Student: An aspartate on one of the target's helices has a whole nanobody loop gathered around it. The target is the helix-turn-helix domain of an XRE-family transcriptional regulator from Lactobacillus.

Target sequence: MKIGLKIKFYRTKNRLTQEQLGNQLLVSRKTISSWENDRSVPDLETLLKLSDIFNITLDYVLHQDITKTQNIKTQYYIGISSTH

Starting nanobody: QVQLQESGGGLVQAGGSLRLSCTTSGFSSGPYFDSWFRQAPGEEREFVGEISRRGSITRYADSVKGRFTISRDNAKNTFYLQMNSLKTEDTAVYYCARKDVRTGLGPSANDYDPWGQGTQVTVSS

Modelled complex:
Amino acid sequence: MKIGLKIKFYRTKNRLTQEQLGNQLLVSRKTISSWENDRSVPDLETLLKLSDIFNITLDYVLHQDITKTQNIKTQYYIGISSTH
Amino acid sequence: QVQLQESGGGLVQAGGSLRLSCTTSGFSSGPYFDSWFRQAPGEEREFVGEISRRGSITRYADSVKGRFTISRDNAKNTFYLQMNSLKTEDTAVYYCARKDVRTGLGPSANDYDPWGQGTQVTVSS
């Protein structure tokens, strides 16, 4: 499942509108829509914030976007693994 | 039911520091933020800052940026307001509050439930 579809899935699972999620992340509703439709990708800091709001692991957020998440996963997992 | 209780208020000289604590209990099923507000006599409650459930998101009112820091220790069910470089205009009753993002819409105090009972902070010159 692509990152955009995961954002939409977890946003709707938590009963959040795009505007509500955007308010918590200090981004516009349009930015949320852009992520959910894969027109753009959240940066690393924003992915951490999404994992906080959705109460899921960062690994689960990144799992299904092979092309983009491999670089992100490498940076996160190297850092996370050295602390755990 | 979620409950919140502030502690750590007191009298402090201008330029000094003080740390407030808010102890939380109870369960919130959805995404939430924990916030600090303050209220000076004759004024409406003013947003001071907030922190997300895991602490990855913090934001602050412009009047306190760079002087106040919000943190949390979830092992102790507690979040904190560290206040540095205190000014006499920081004198107020400080409240902690929780916002369930699913039920709270908009920027008003009505978006927050529950609230603590408040703790007095007095900054003397």
């Amino acid at each position: 499942m692509k990152i955009g579809l995961k954002i939409k899935f977890y946003r709707t699972k938590n009963r959040l509108t795009q505007e509500q999620l955007g308010n918590q992340l200090l981004v516009s509703r349009k930015t949320i829509s852009s992520w959910e439709n894969d027109r753009s990708v959240p940066d690393l800091e924003t992915l951490l914030k999404l994992s906080d709001i959705f109460n899921i692991t960062l690994d689960y957020v990144l799992h299904q976007d092979i092309t983009k998440t491999q670089n992100i996963k490498t940076q996160y997992y190297i850092g996370i693994s050295s602390t755990h | 039911q979620v409950q919140l209780q502030e502690s750590g208020g007191g009298l402090v000289q201008a330029g000094g520091s003080l740390r407030l604590s808010c102890t939380t209990s109870g369960f919130s099923s959805g995404p939430y933020f924990d916030s600090w507000f303050r209220q000076a006599p004759g004024e409406e409650r003013e947003f001071v800052g907030e922190i997300s459930r895991r602490g990855s998101i913090t934001r602050y009112a412009d009047s306190v940026k760079g002087r106040f820091t919000i943190s949390r220790d979830n092992a102790k069910n507690t979040f904190y307001l560290q206040m540095n470089s205190l000014k006499t205009e920081d004198t107020a009753v400080y409240y902690c509050a929780r916002k369930d993002v699913r039920t709270g819409l908009g920027p008003s105090a009505n978006d927050y439930d529950p609230w603590g009972q408040g703790t007095q902070v007095t900054v003397s010159s």

Tutor: That is target D52, numbering each chain sequentially rather than by an antibody scheme. The binder's CDR2 hydrogen-bonds to it through S52, R54, G55 and S56. All structures and outcomes here are computed, so each verdict rests on a prediction, not an experiment.

Student: The start is our first template. Its V101, in CDR3, rests against target L16 and Q24. What does V to Y at position 101 do?

Tutor: Predicted binding is about the same, so the template stays. Tyrosine touches the same residues, suggesting that extra bulk fits but adds little.

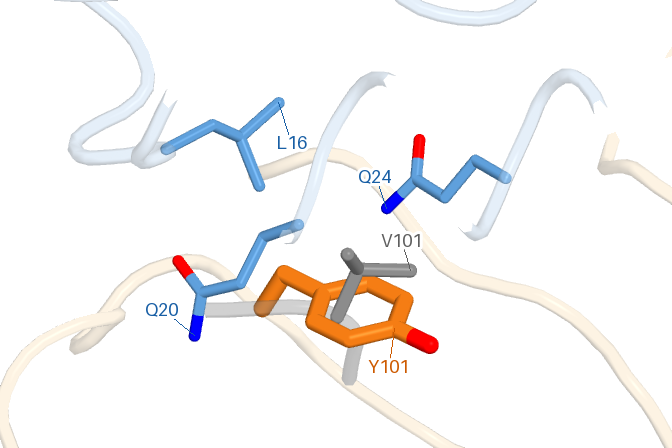
V to Y at position 101, with the old side chain gray, the new one orange, and target L16, Q20 and Q24 blue. Here and below, any dashes link polar atoms that lie close in one sampled model; the text counts only contacts that most of the models share.

Student: And L to T at position 105, where leucine touches target Q20?

Tutor: Predicted affinity rises, and this becomes the template. Threonine meets both target Q20 and N23; a smaller side chain may sit better among these amides.

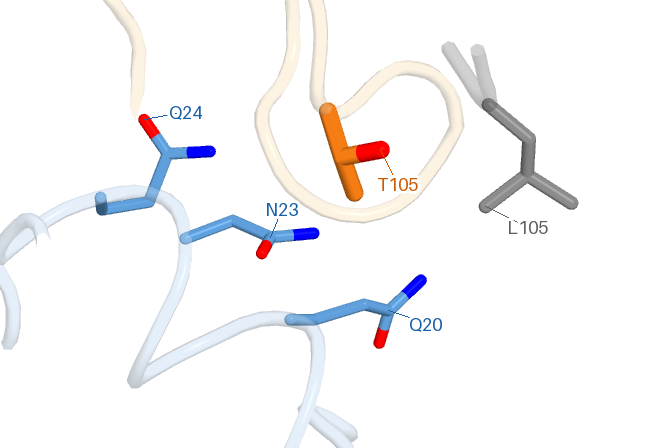
L to T at position 105 near target Q20, N23 and Q24, with the old binder overlaid on the new pose.

Student: In CDR2, R53 contacts target N55, while S56 touches target K49 and hydrogen-bonds to D52. What about R to G at position 53 with S to N at position 56?

Tutor: Predicted binding is far weaker, and the binder cannot be placed reliably. Glycine may loosen the loop, or asparagine may crowd the aspartate.

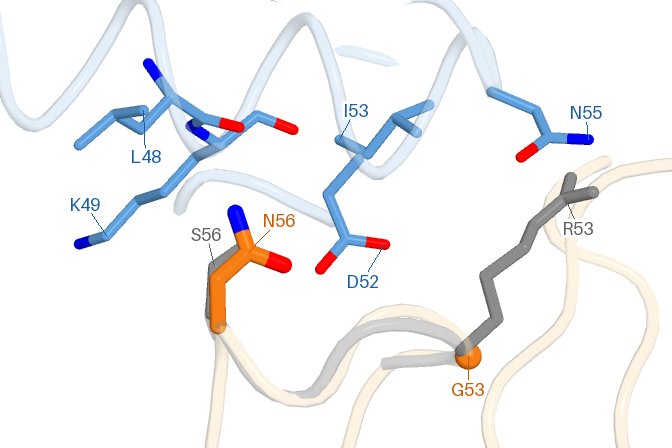
R to G at position 53 and S to N at position 56, overlaid on the earlier pose near target K49, D52 and N55.

Student: Binder R54 hydrogen-bonds to target D52, N55 and the backbone of S51 and I56. Suppose R to L at position 54 comes with V to H at position 101, beside target L16 and Q24?

Tutor: The calculation strongly disfavors it and leaves the pose uncertain. Leucine lacks arginine's side-chain hydrogen bond donors, a plausible cause, though histidine may contribute.

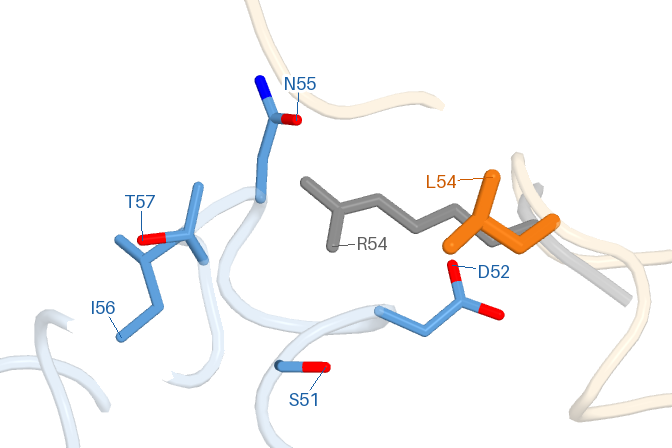
R to L at position 54 beside target S51, D52, N55 and I56.

Student: Binder I57 lies against target K49 and I53. How does I to D at position 57 fare?

Tutor: Predicted affinity falls sharply, with no dependable pose. Despite the nearby lysine, aspartate probably suffers from bringing charge into a greasy contact close to target D52.

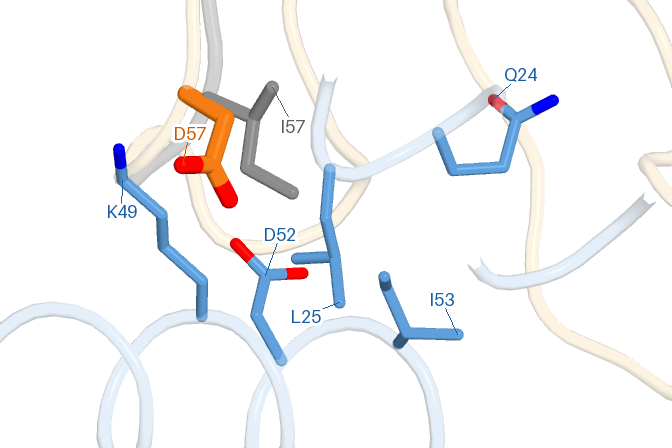
I to D at position 57, overlaid on the earlier pose near target K49, D52 and I53.

Student: Binder R102 sits near target R15, touches L16 and bonds to Q20 through its backbone; binder N110 has no lasting contact. What of R to Q at position 102 with N to S at position 110?

Tutor: This design comes out ahead in the prediction and becomes the template. Q102 keeps the Q20 bond and adds one to target N14's backbone. Binder R53 now bonds to target I53's backbone and binder K99 to target Q24, while binder P31 leaves target L16. Relief of repulsion between the arginines is a likely reason, but neither substitution is tested alone.

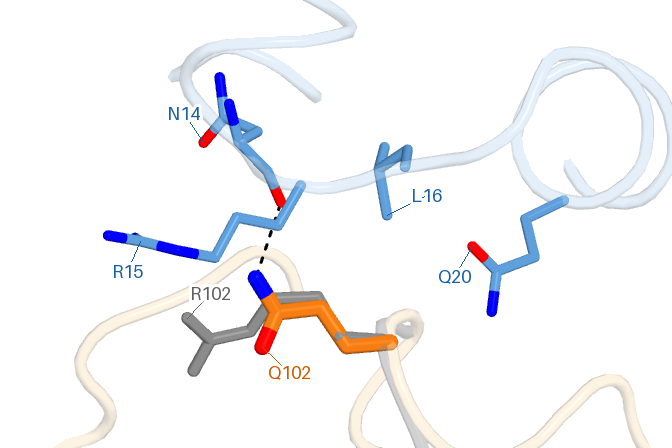
R to Q at position 102 beside target N14, R15, L16 and Q20.

Student: F33 in CDR1 touches target Q24, and binder G55's backbone bonds to target D52. What follows from F to R at position 33 with G to K at position 55?

Tutor: The pair is predicted to diminish binding greatly, and no clear arrangement emerges. Losing the aromatic contact could matter, as could straining a turn suited to glycine.

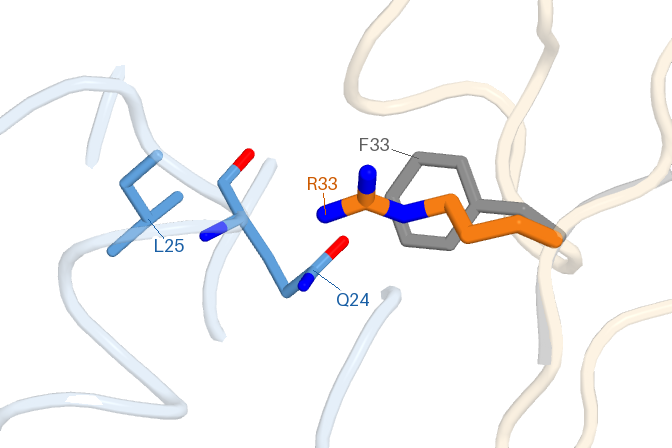
F to R at position 33, overlaid on the earlier pose near target Q24 and L25.

Student: The template's V101 touches target L16 and Q24, and its T105 touches target N23. What about V to L at position 101 with T to V at position 105?

Tutor: Together they are predicted to boost binding, and both enter the template. L101 touches only Q24, and V105 keeps N23. Binder P31 regains target L16, and binder R59 meets Q24 and bonds to its backbone, although CDR2's bonds to the backbone of target S51 and I53 disappear. The nonpolar pair may seat the loops better; their separate shares are unknown.

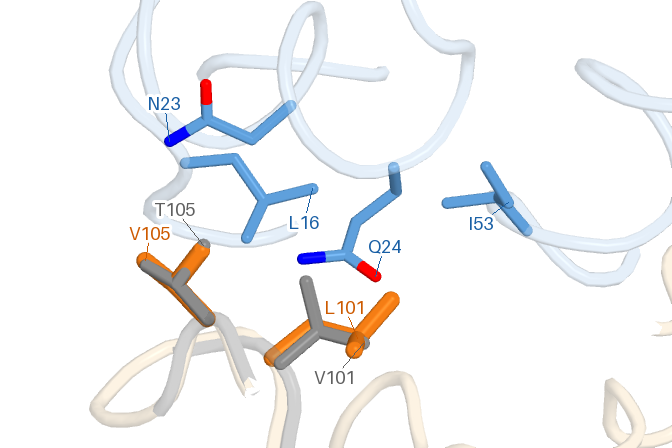
V to L at position 101 and T to V at position 105 near target L16, N23 and Q24.

Student: And L to K at position 101, replacing that leucine against target Q24?

Tutor: Predicted binding is weaker. Lysine finds no steady partner, and the contacts just gained by binder P31 and R59 vanish. Its charged tip probably prefers water.

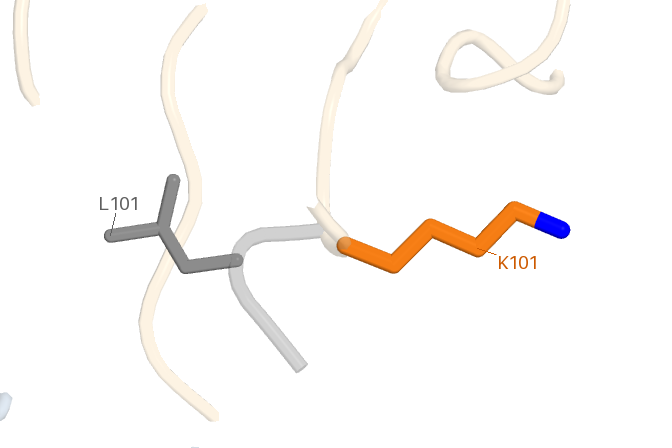
L to K at position 101, with the old binder overlaid on the new pose.

Student: Binder Q102 touches target R15 and hydrogen-bonds to N14 and Q20. What does Q to W at position 102 do?

Tutor: It comes out far behind in the prediction. Tryptophan keeps the same contacts, so they do not explain the drop.

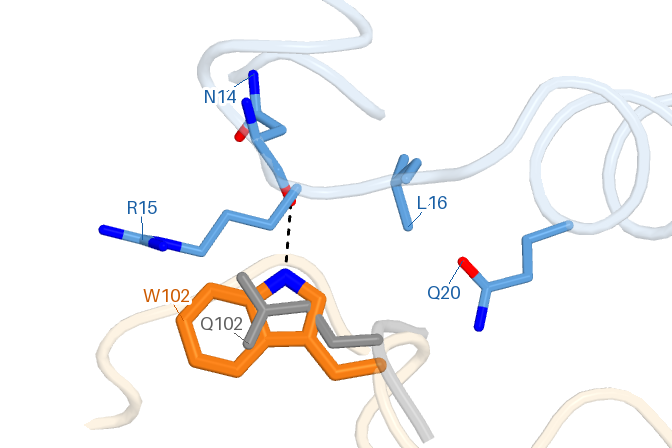
Q to W at position 102 beside target N14, R15 and Q20.

Student: Binder R54 engages target D52, N55 and I56, and binder S56 also holds D52. What about R to G at position 54 with S to G at position 56?

Tutor: Predicted affinity falls steeply, leaving no trustworthy pose. Both hydrogen-bonding side chains are gone, and the resulting run of glycines may be too flexible.

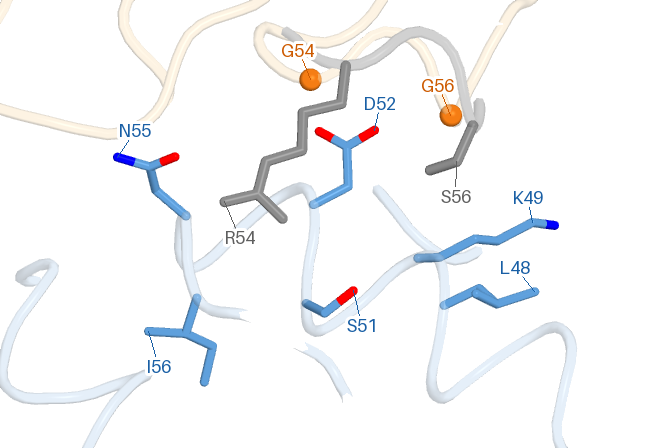
R to G at position 54 and S to G at position 56 near target D52, N55 and I56.

Student: At the same arginine, take R to K at position 54, along with R to S at position 59. Binder R59 bonds to the backbone of target N23 and Q24.

Tutor: That design is strongly disfavored by the calculation. Lysine keeps most contacts but loses the hydrogen bond to target N55. S59 has no steady contact, and binder K99 releases target Q24. Serine is probably too short to reach, though either substitution could be costly.

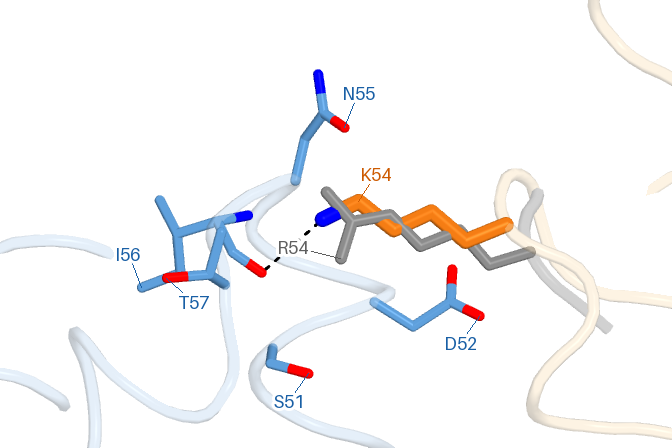
R to K at position 54 beside target D52, N55 and I56.

Student: How about S to Y at position 56, where serine bonds to target D52, with L to W at position 101, where leucine meets target Q24?

Tutor: Predicted binding is much weaker, and the placement is unreliable. Position 101 tolerates tyrosine in an earlier design, so crowding at 56 seems likelier, without clearing tryptophan.

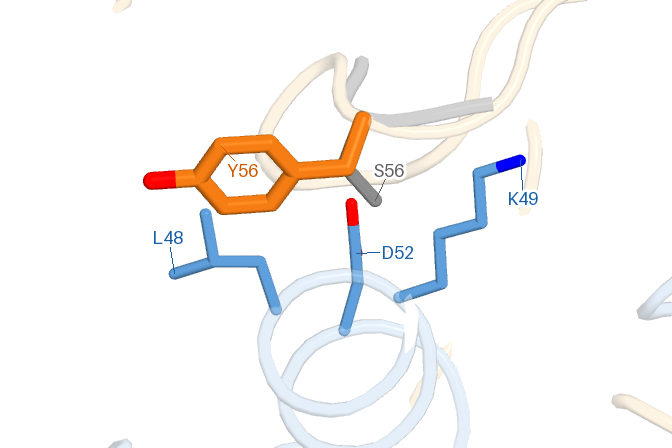
S to Y at position 56 beside target L48, K49 and D52.

Student: And R to S at position 54, facing target D52, N55 and I56, with L to V at position 101, facing target Q24?

Tutor: It lands far behind in the prediction, without a settled pose. Earlier templates dock with V101, which points toward the loss of arginine's reach.

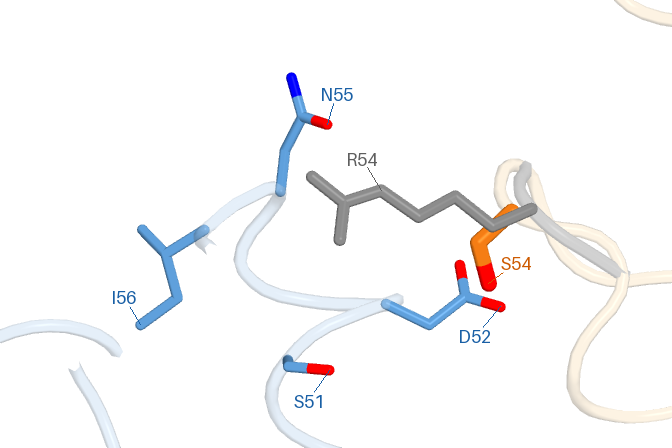
R to S at position 54, overlaid on the earlier pose near target D52, N55 and I56.

Student: P31 in CDR1 nestles against target N14, L16 and I53. What if P to Y at position 31 accompanies R to F at position 54, beside target D52 and N55?

Tutor: Predicted affinity falls a long way, and the binder's position is unresolved. Phenylalanine cannot replace arginine's side-chain hydrogen bonds, and tyrosine may overfill proline's niche.

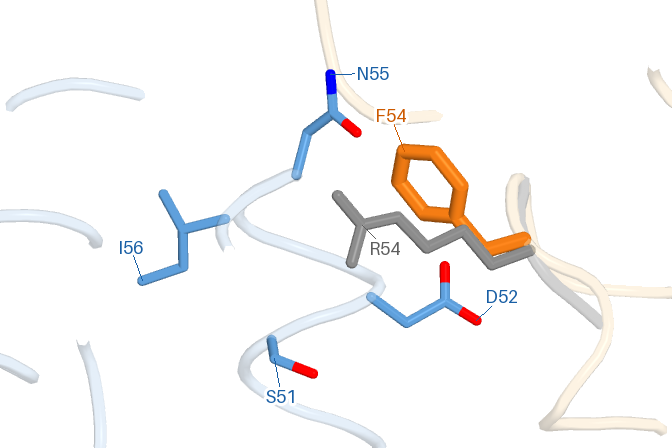
R to F at position 54, overlaid on the earlier pose near target D52, N55 and I56.

Student: At that same proline, consider P to L at position 31, with Q to R at position 102, where glutamine meets target N14, R15 and Q20.

Tutor: The calculation heavily disfavors it. L31 trades target L16 for F54, R102 touches only target L16, and binder K99 loses target Q24. Returning positive charge near target R15 may hurt, as may reshaping CDR1.

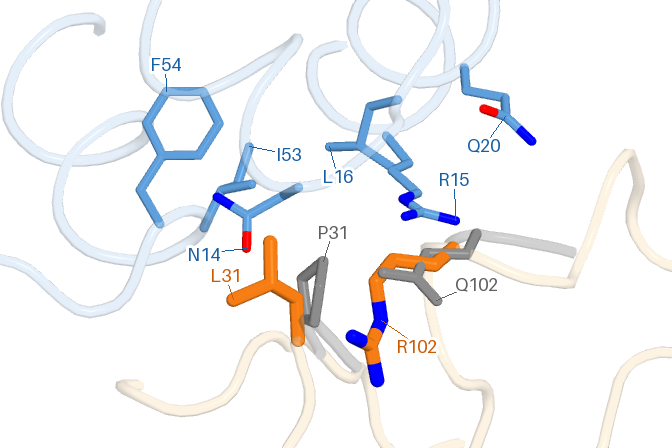
P to L at position 31 and Q to R at position 102 near target N14, R15, L16 and F54.

Student: Which design ranks highest overall?

Tutor: The current template: QVQLQESGGGLVQAGGSLRLSCTTSGFSSGPYFDSWFRQAPGEEREFVGEISRRGSITRYADSVKGRFTISRDNAKNTFYLQMNSLKTEDTAVYYCARKDLQTGVGPSASDYDPWGQGTQVTVSS

It differs from the start by V to L at position 101, R to Q at position 102, L to V at position 105 and N to S at position 110. Its predicted binding is far stronger, and its interface is modelled with confidence.

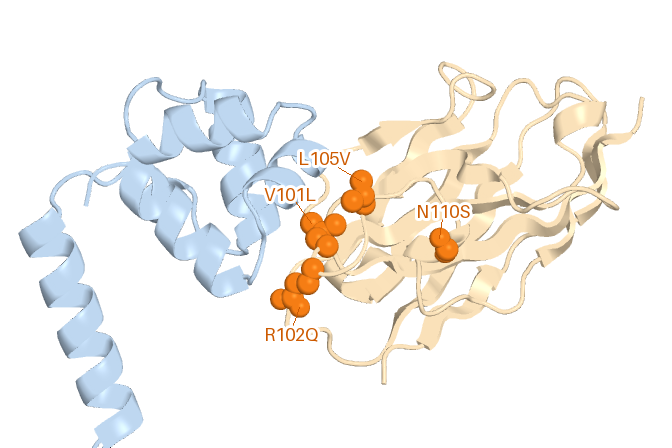
The final complex, with the target pale blue, the binder pale orange and side chains that differ from the start as orange spheres.

Student: So what does this target want from a binder?

Tutor: The predictions favor a CDR2 with small S52, G55 and S56 around target D52, R54 reaching target N55 and I56, hydrophobic I57 against target K49 and I53, and R59 bonding to the backbone of target N23 and Q24. They favor keeping P31 and F33 in CDR1, and uncharged CDR3 residues at 101, 102 and 105, best as leucine, glutamine and valine. They disfavor aspartate at binder position 57, lysine at 101 and tryptophan at 102. On the less certain evidence of paired substitutions, they also disfavor replacing binder R54, crowding target D52 or placing positive charge beside target R15.